# A nanobody against a Glomerellales ABM domain-containing protein

The starting design is a nanobody of 112 residues that lies across helices and neighbouring strands of its target, an ABM domain-containing protein from Glomerellales. Every structure and change in binding described here is a computed prediction rather than an experimental observation.

Target sequence: MGTDQIDLVAIITPKKGQTERFLSLFAACAAHAEKSEPGTLRYRIHRGKRDETSGAEELVVCETYENAAALQTHLAGAHVKAMVGEIEAGTLTENVKVIHVTPGAGYERARF

Starting nanobody: EVQLVESGGGLVQAGGSLRLSCVASGITRPRIVLAWYRQPPGNERDWVATILLGITVYADSVKGRFTVSRDNAKNTLYLQMNSLEPEDTATYYCWDFRSGIWGQGTLVTVSS

Folding the sequences together gives this model.
């Protein structure tokens, strides 16, 4: 029952013109995680609809790790280091917020 | 150039507490990811804790006893260590995710 599981939601505001680059860097992280990080159970990015008034665009990342060690393994990966490096340089994003989430309510329907 | 200097180590009896500090210099923007590692005598470095923006995660062996925090104004990462056990004896290092730079370490010895 994943009491050790870590669920994160990140809200990303890319700098103007940087959305596709962010998605590209994220995709490299996701490809590596899918192939080589069995403890990264969920790693998805969703594009918010562009705000018609401001032109602003938000990205929503949903991440699930088997435990804290799995999260640390993911963060130490070369692709994640590259993406985080661009974020820290201030060239890729206007803002990044990361939220540790736990189940509140609702359901997920199984598919066969 | 990024430099990290750890301090606060020393000799403490089991059950005691210590607070470690890691002061970073040579950085222009607050770091998104910083970590504590430790190297027990004769062993490899083990991950201890990571701070990712406002999210903290801990290795199972220290969870509930150690607390990581940061003061961005002072470029300082802290590790509050409580309920220390002899198995916590190690040299403690802070690690800058972006640069890959380690500090010189601060020795913690926990006597029984």
């Amino acid at each position: 029952m994943g009491t050790d599981q870590i669920d994160l939601v990140a809200i990303i505001t890319p700098k103007k013109g940087q959305t596709e680059r962010f998605l590209s860097l994220f995709a490299a992280c996701a490809a590596h995680a899918e192939k080589s990080e069995p403890g990264t159970l969920r790693y998805r990015i969703h594009r918010g609809k562009r705000d018609e008034t401001s032109g602003a665009e938000e990205l929503v990342v949903c991440e699930t790790y088997e435990n804290a060690a799995a999260l640390q393994t993911h963060l130490a990966g070369a692709h994640v280091k590259a993406m985080v490096g661009e974020i820290e340089a201030g060239t890729l994003t206007e803002n990044v917020k990361v939220i540790h989430v736990t189940p509140g309510a609702g359901y997920e329907r199984a598919r066969f | 150039e990024v430099q990290l200097v750890e301090s606060g180590g020393g000799l403490v009896q089991a059950g005691g507490s210590l607070r470690l500090s890691c002061v970073a210099s040579g950085i222009t923007r607050p770091r998104i990811v910083l970590a504590w590692y430790r190297q027990p005598p004769g062993n490899e470095r083990d991950w201890v804790a990571t701070i990712l923006l406002g999210i903290t995660v801990y290795a199972d062996s220290v969870k509930g006893r150690f607390t990581v925090s940061r003061d961005n104004a002072k470029n300082t990462l802290y590790l509050q260590m409580n309920s220390l056990e002899p198995e916590d004896t190690a040299t403690y290092y802070c690690w800058d995710f972006r640069s890959g730079i380690w500090g010189q370490g601060t020795l913690v010895t926990v006597s029984s």

Residues are numbered sequentially along each chain, without an antibody numbering scheme. The binder's CDR1 meets the end of a target helix around Glu88, and its CDR2 lies along strand residues Val96 to His100. CDR3 covers the helical surface from target Leu75 to Glu88, while framework residues Tyr37 and Trp47, along with Thr50 of CDR2, hydrogen-bond to target Gln72. Each round alters the template, meaning the best design so far.

## CDR1 at the helix end and CDR2 along the strands

Round 1 changes arginine 31 to lysine and isoleucine 55 to valine, a pair predicted to be beneficial. Lys31 keeps the salt bridge to target Glu88 and also lies against that residue. Val55 retains isoleucine's contacts with target Val98, Ile99 and His100 and adds Leu8, perhaps because the shorter side chain lets the loop settle closer. Binder Arg98 also gains a hydrogen bond to the backbone of target Lys81. The credit cannot be divided, and both changes enter the template.

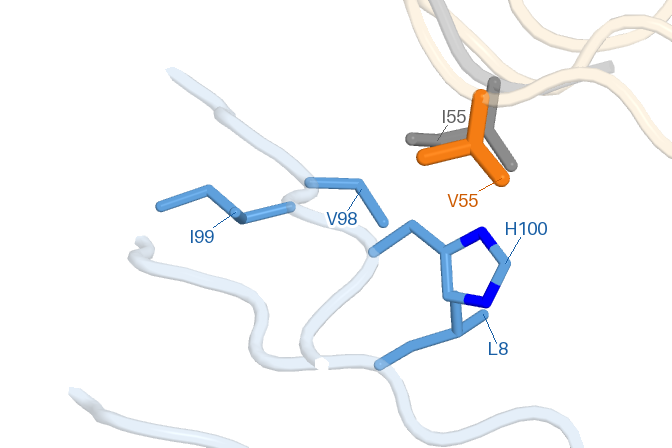
Isoleucine 55 (old side chain, gray) to valine (new, orange), with target Leu8, Val98, Ile99 and His100 in blue. These views use one predicted model apiece and draw its polar contacts as dashes; a bond that most other predictions lack is treated as absent in the text.

In round 2, isoleucine 32 to asparagine is predicted to be strongly deleterious. Ile32 rests against target Val84, Ile87 and Glu88, with a backbone hydrogen bond to Glu88. The variant cannot be placed reliably on the target. Asparagine is similar in size but polar, so the likely problem is an amide on a surface suited to hydrocarbon.

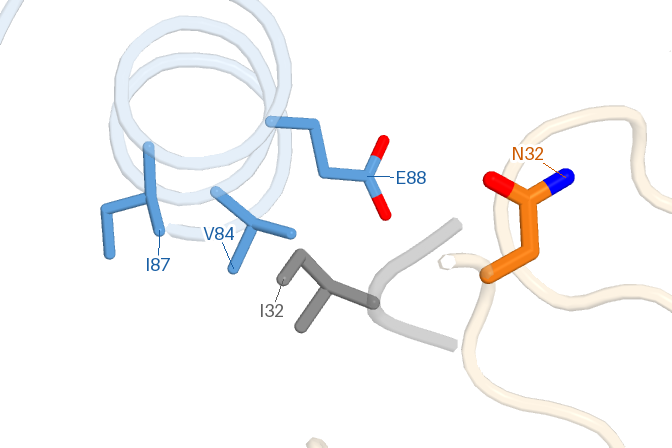
Isoleucine 32 to asparagine, with target Val84, Ile87 and Glu88.

Round 3 takes lysine 31 to glycine, and the predicted effect is deleterious. The salt bridge disappears, and glycine only grazes target Glu88. Binder Arg98 forms its own bridge to that glutamate but gives up its hydrogen bond to target Lys81, while Ile32 loses target Val84. Apparently a charge supplied from CDR3 does not make up for the lysine.

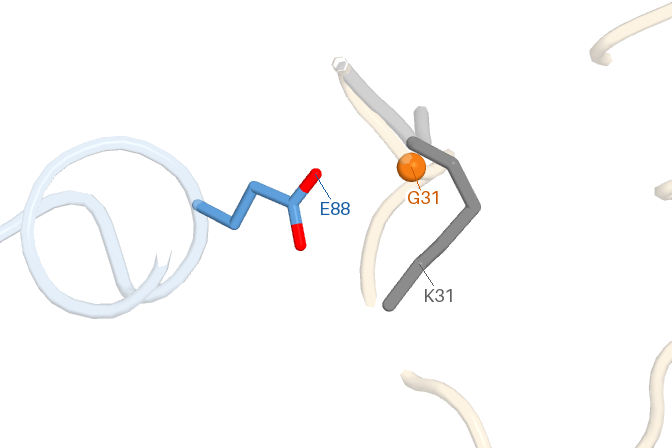
Lysine 31 to glycine, with target Glu88.

Isoleucine 32 to arginine and valine 57 to phenylalanine, combined in round 4, are predicted to be highly deleterious. No dependable binding position emerges. Arginine puts a long, charged chain on the hydrophobic patch at target Val84 and Ile87, and phenylalanine may crowd target Ile6 and Leu71, where valine sat. Either could be responsible.

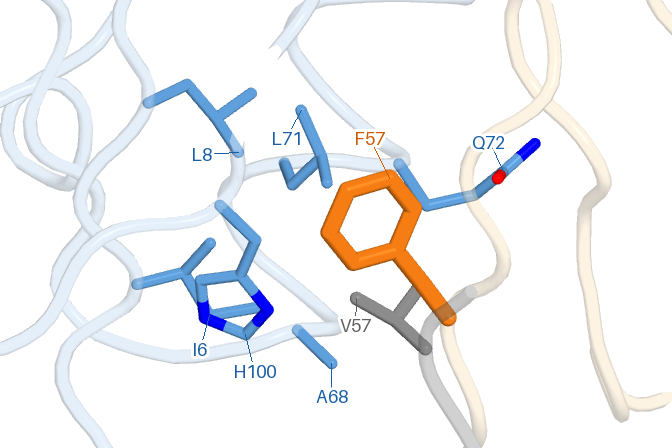
Valine 57 to phenylalanine, among target residues including Ile6, Ala68 and Leu71.

Round 5 pairs isoleucine 32 to serine with leucine 52 to tyrosine, for a strongly deleterious prediction. Ser32 loses target Val84, Ile87 and the backbone hydrogen bond, keeping only a faint contact with Glu88. Tyr52 trades leucine's partner, target Val98, for Leu8 and Leu75, and binder Asp60 ends up near the like charge of target Asp4. The serine result fits a need for nonpolar bulk at 32, though the tyrosine may share the blame.

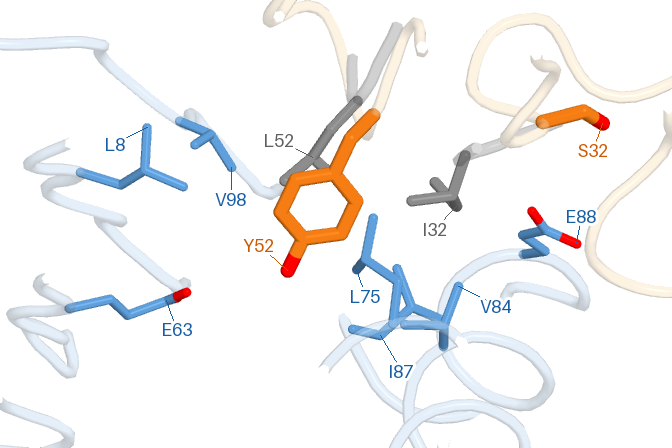
Isoleucine 32 to serine and leucine 52 to tyrosine, with target residues including Leu8, Leu75, Val84 and Glu88.

For round 6, leucine 52 to methionine and valine 55 back to isoleucine are together predicted to be deleterious. Methionine only brushes target Leu8, Leu75 and Val98, whereas leucine sat firmly against Val98. Ile55 lacks the Leu8 contact, as it did at the start, and binder Asp60 again approaches target Asp4. Both changes are conservative, which suggests that shape matters here as well as hydrophobicity.

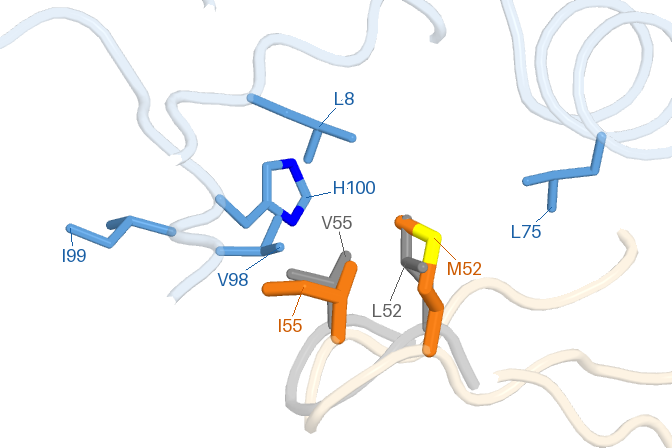
Leucine 52 to methionine and valine 55 to isoleucine, with target Leu8, Leu75, Val98, Ile99 and His100.

## CDR1 and CDR3 around target Glu88

Round 7 brings isoleucine 32 to histidine and arginine 98 to aspartate, with a large deleterious effect predicted. His32 keeps target Ile87 and the backbone bond to Glu88 but loses Val84. Asp98 gives up arginine's contacts with target Lys81, Val84 and Gly85 and places a negative charge near Glu88. Repulsion and poorer coverage of Val84 probably both contribute.

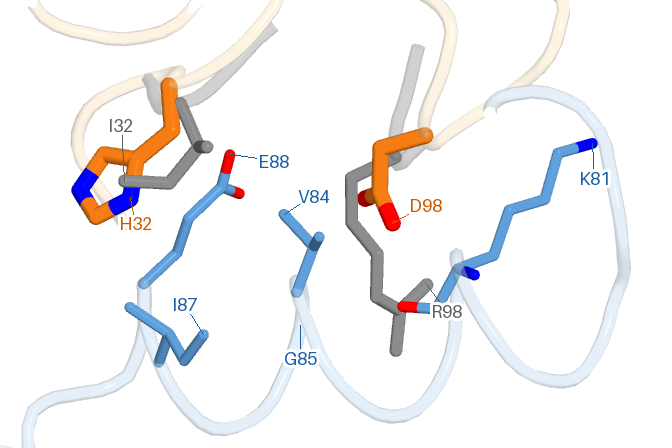
Isoleucine 32 to histidine and arginine 98 to aspartate, with target Lys81, Val84, Gly85, Ile87 and Glu88.

Arginine 29 to lysine and lysine 31 to tyrosine, in round 8, are predicted to be markedly deleterious. Arg29 lay across target Glu88, Ala89 and Gly90, whereas Lys29 simply hydrogen-bonds to the Ala89 backbone. Tyr31 finds no lasting partner, and binder Arg98 again takes over the salt bridge to Glu88. As with glycine, losing the positive charge at 31 is a plausible cause.

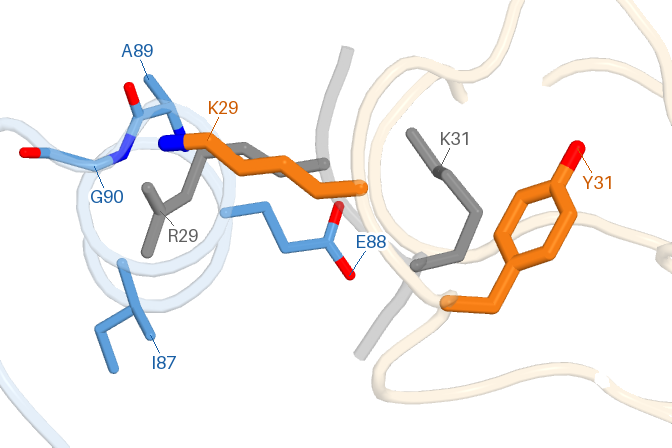
Arginine 29 to lysine and lysine 31 to tyrosine, with target Ile87 through Gly90.

Round 9 changes arginine 29 to tyrosine and arginine 98 to tryptophan, and the pair is predicted to be deleterious. Tyr29 keeps target Glu88 and Gly90 but not Ala89. Trp98 keeps target Lys81 and Val84 but loses Gly85 and the hydrogen bond to the Lys81 backbone. The large rings may follow the helix surface less well than the arginines did.

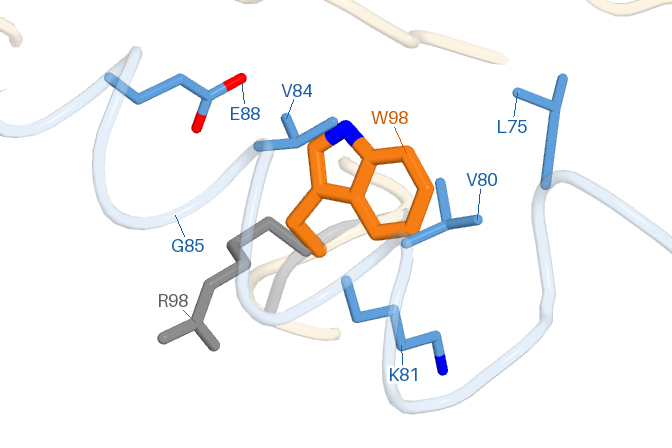
Arginine 98 to tryptophan, with target residues including Lys81, Val84 and Gly85.

## CDR2 and CDR3 across the strands and helices

In round 10, leucine 52 to glycine and leucine 53 to histidine are predicted to be severely deleterious. In the template, both leucines lie against target Val98, and Leu53 also covers Val96. Without them the binder's placement is uncertain, presumably because removing one side chain and making the other polar strips away the hydrophobic cover for this strand.

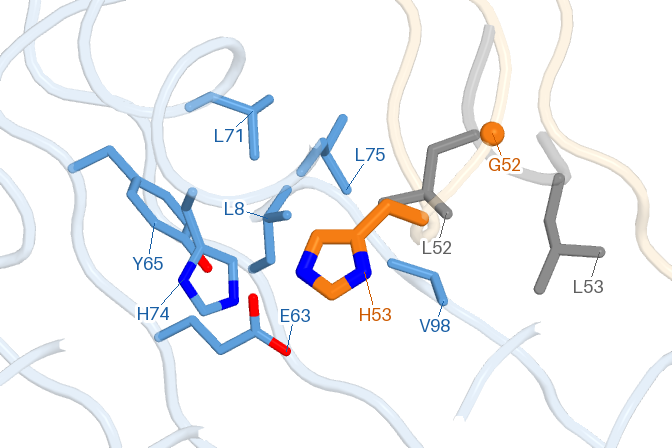
Leucine 52 to glycine and leucine 53 to histidine, laid onto the template's pose, with target residues including Leu8, Leu75 and Val98.

Valine 57 to threonine, alone in round 11, is predicted to be neutral. Threonine has valine's shape with a hydroxyl in place of a methyl, and it makes only light contact with target Ile6, Ala68 and Leu71. The looser fit has no clear cost, suggesting some tolerance here. The template keeps valine.

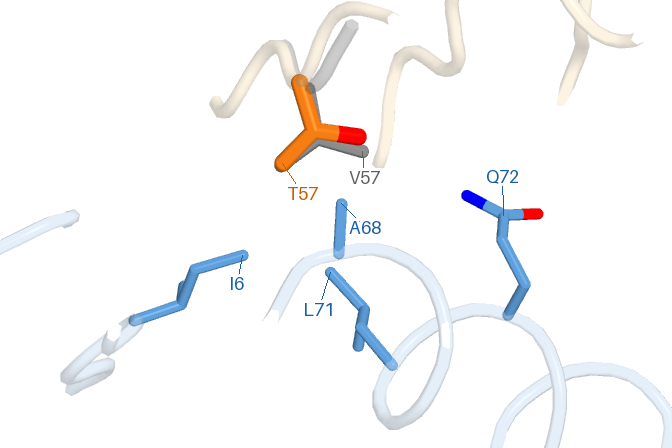
Valine 57 to threonine, with target Ile6, Ala68, Leu71 and Gln72.

Round 12 changes arginine 98 to lysine, and the prediction is again neutral. Lysine stays against target Lys81 and Gly85 but loses Val84 and the hydrogen bond to the Lys81 backbone. Those arginine contacts therefore seem dispensable, although the change is not adopted.

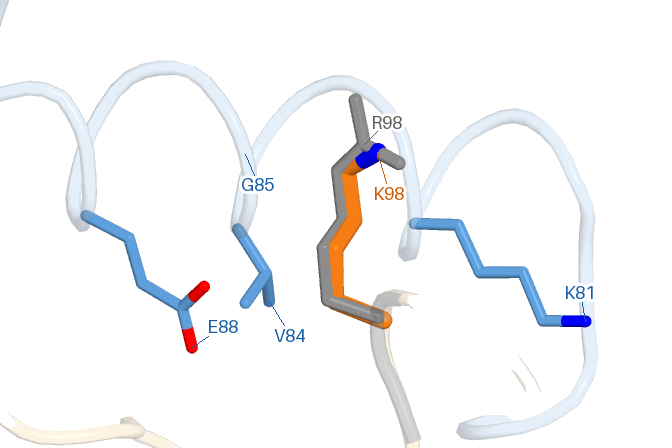
Arginine 98 to lysine, with target Lys81, Val84, Gly85 and Glu88.

Round 13 combines leucine 52 to tyrosine with leucine 53 to proline and is predicted to be strongly deleterious. Tyr52 reaches target Leu8, Leu71 and Leu75 as well as Val98, but Pro53 scarcely meets Val96 and Val98. Binder Val33 loses target Leu75, and Asp60 again nears target Asp4. Proline may distort the loop, or the tyrosine may gain its contacts by displacing its neighbours.

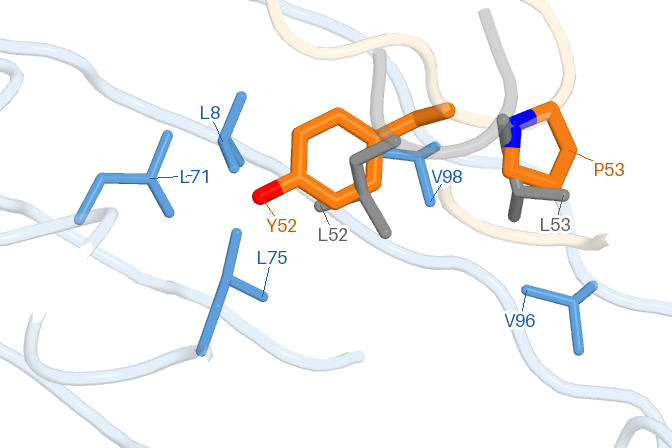
Leucine 52 to tyrosine and leucine 53 to proline, with target Leu8, Leu71, Leu75, Val96 and Val98.

A large deleterious effect is predicted for round 14, threonine 50 to valine with leucine 52 to glutamate. The complex has no trustworthy arrangement. Valine lacks the hydroxyl that bonded to target Gln72, and glutamate would put a charge against target Val98. Burying that charge looks costly, but the two effects are not separated.

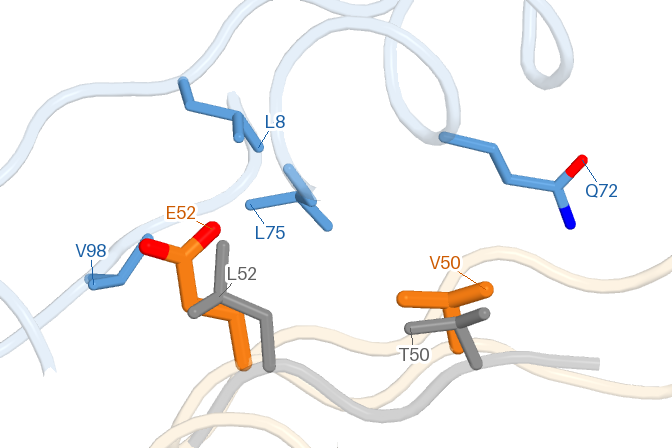
Threonine 50 to valine and leucine 52 to glutamate, with target Leu8, Gln72, Leu75 and Val98.

## CDR1 and CDR3 on the helical face

Round 15 changes isoleucine 32 to valine and arginine 98 to valine, which together are predicted to be beneficial. Val32 lets go of target Ile87 but preserves Val84 and the backbone bond to Glu88. Binder Val98 lies against target Val84, Gly85 and Glu88, and its backbone hydrogen-bonds to Lys81. Compact nonpolar side chains seem to suit this helix, and position 98 evidently needs no positive charge. Neither change is tested alone, and both join the template.

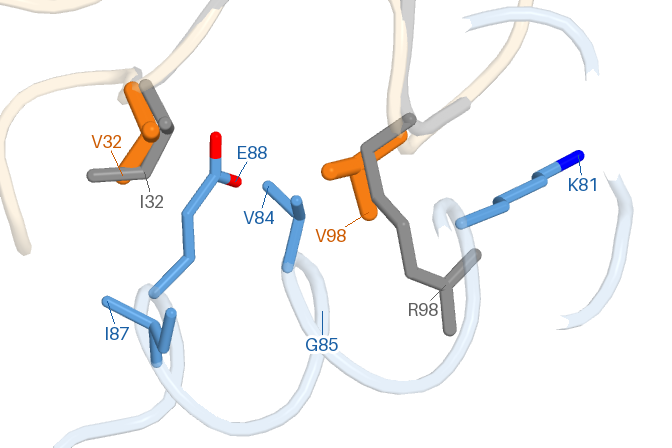
Isoleucine 32 to valine and arginine 98 to valine, with target Lys81, Val84, Gly85, Ile87 and Glu88.

In round 16, phenylalanine 97 to tyrosine is predicted to be beneficial. Phenylalanine touched target Leu75, Val80, Lys81 and Val84. Tyrosine instead lies against Gln72, Leu75 and Ala76 and hydrogen-bonds to Gln72, while binder Trp47 loses its own bond to that glutamine. Binder Leu52 also gains target Leu75. The added hydroxyl probably anchors the ring in its new position, and the change is carried forward.

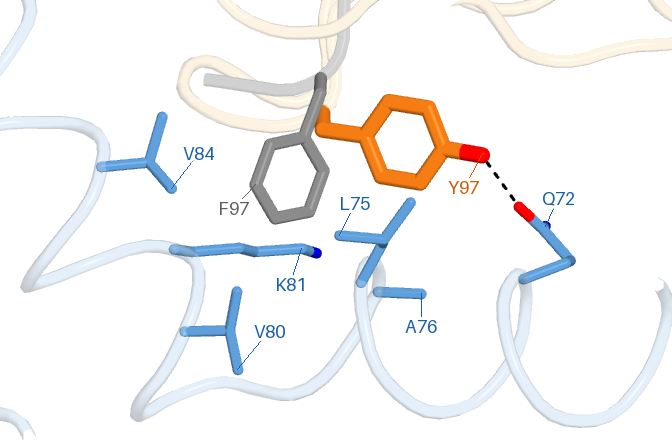
Phenylalanine 97 to tyrosine, with target Gln72, Leu75, Ala76, Val80, Lys81 and Val84.

Round 17 tries arginine 29 to lysine by itself, a change predicted to be neutral. Lysine keeps target Gly90 and loses Glu88 and Ala89, so those contacts appear to matter little. Although the template has since changed, this points to Tyr31 as the likelier problem in round 8. Arginine stays.

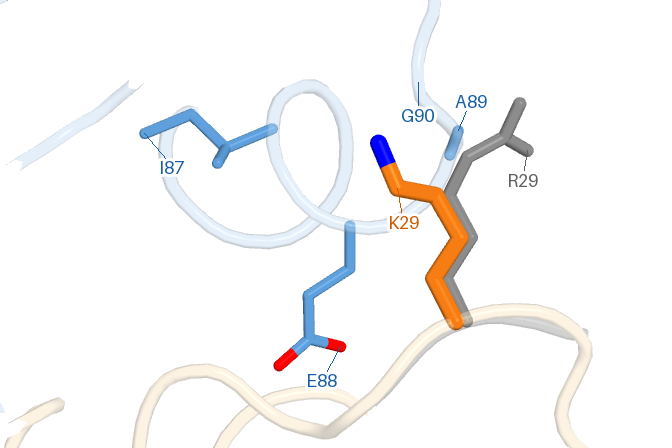
Arginine 29 to lysine, with target Ile87 through Gly90.

## The whole interface

The best design is the template from round 16, carrying Lys31, Val32, Val55, Tyr97 and Val98. It is predicted to bind far better than the start, and its interface is modelled with confidence.

Final nanobody: EVQLVESGGGLVQAGGSLRLSCVASGITRPKVVLAWYRQPPGNERDWVATILLGVTVYADSVKGRFTVSRDNAKNTLYLQMNSLEPEDTATYYCWDYVSGIWGQGTLVTVSS

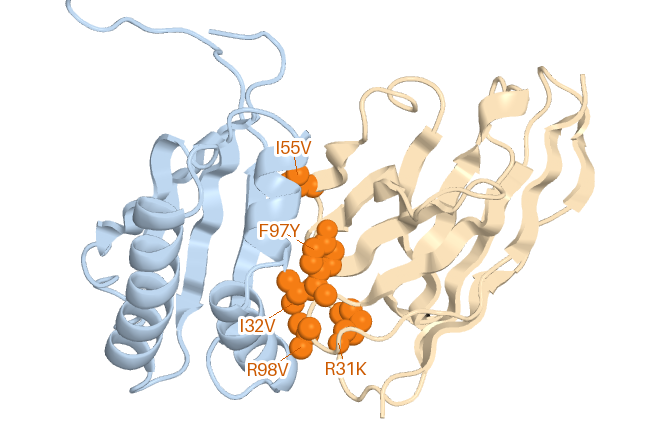
The final complex, with the target pale blue, the binder pale orange and side chains that differ from the start as orange spheres.

The predictions favor a binder that meets target Glu88 with a positive side chain at 31 and a backbone hydrogen bond from 32. Position 32 suits a branched nonpolar residue against target Val84, and valine at 98 can cover the same helix. Tyrosine is preferred at 97, where it spans target Leu75 and bonds to Gln72 alongside framework Tyr37. Along the target's strands, the favored set is leucine at 52 and 53 with valine at 55, though these preferences rest on paired changes. Positions 29 and 57 tolerate lysine and threonine, respectively.

The predictions argue against polar or charged side chains at 32, losing the charge at 31, and replacing the CDR2 leucines. Acidic residues near target Glu88 or Asp4 also look unfavorable. Binder Asp96 still sits close to Glu88 in the final design, and the effect of replacing it is untested.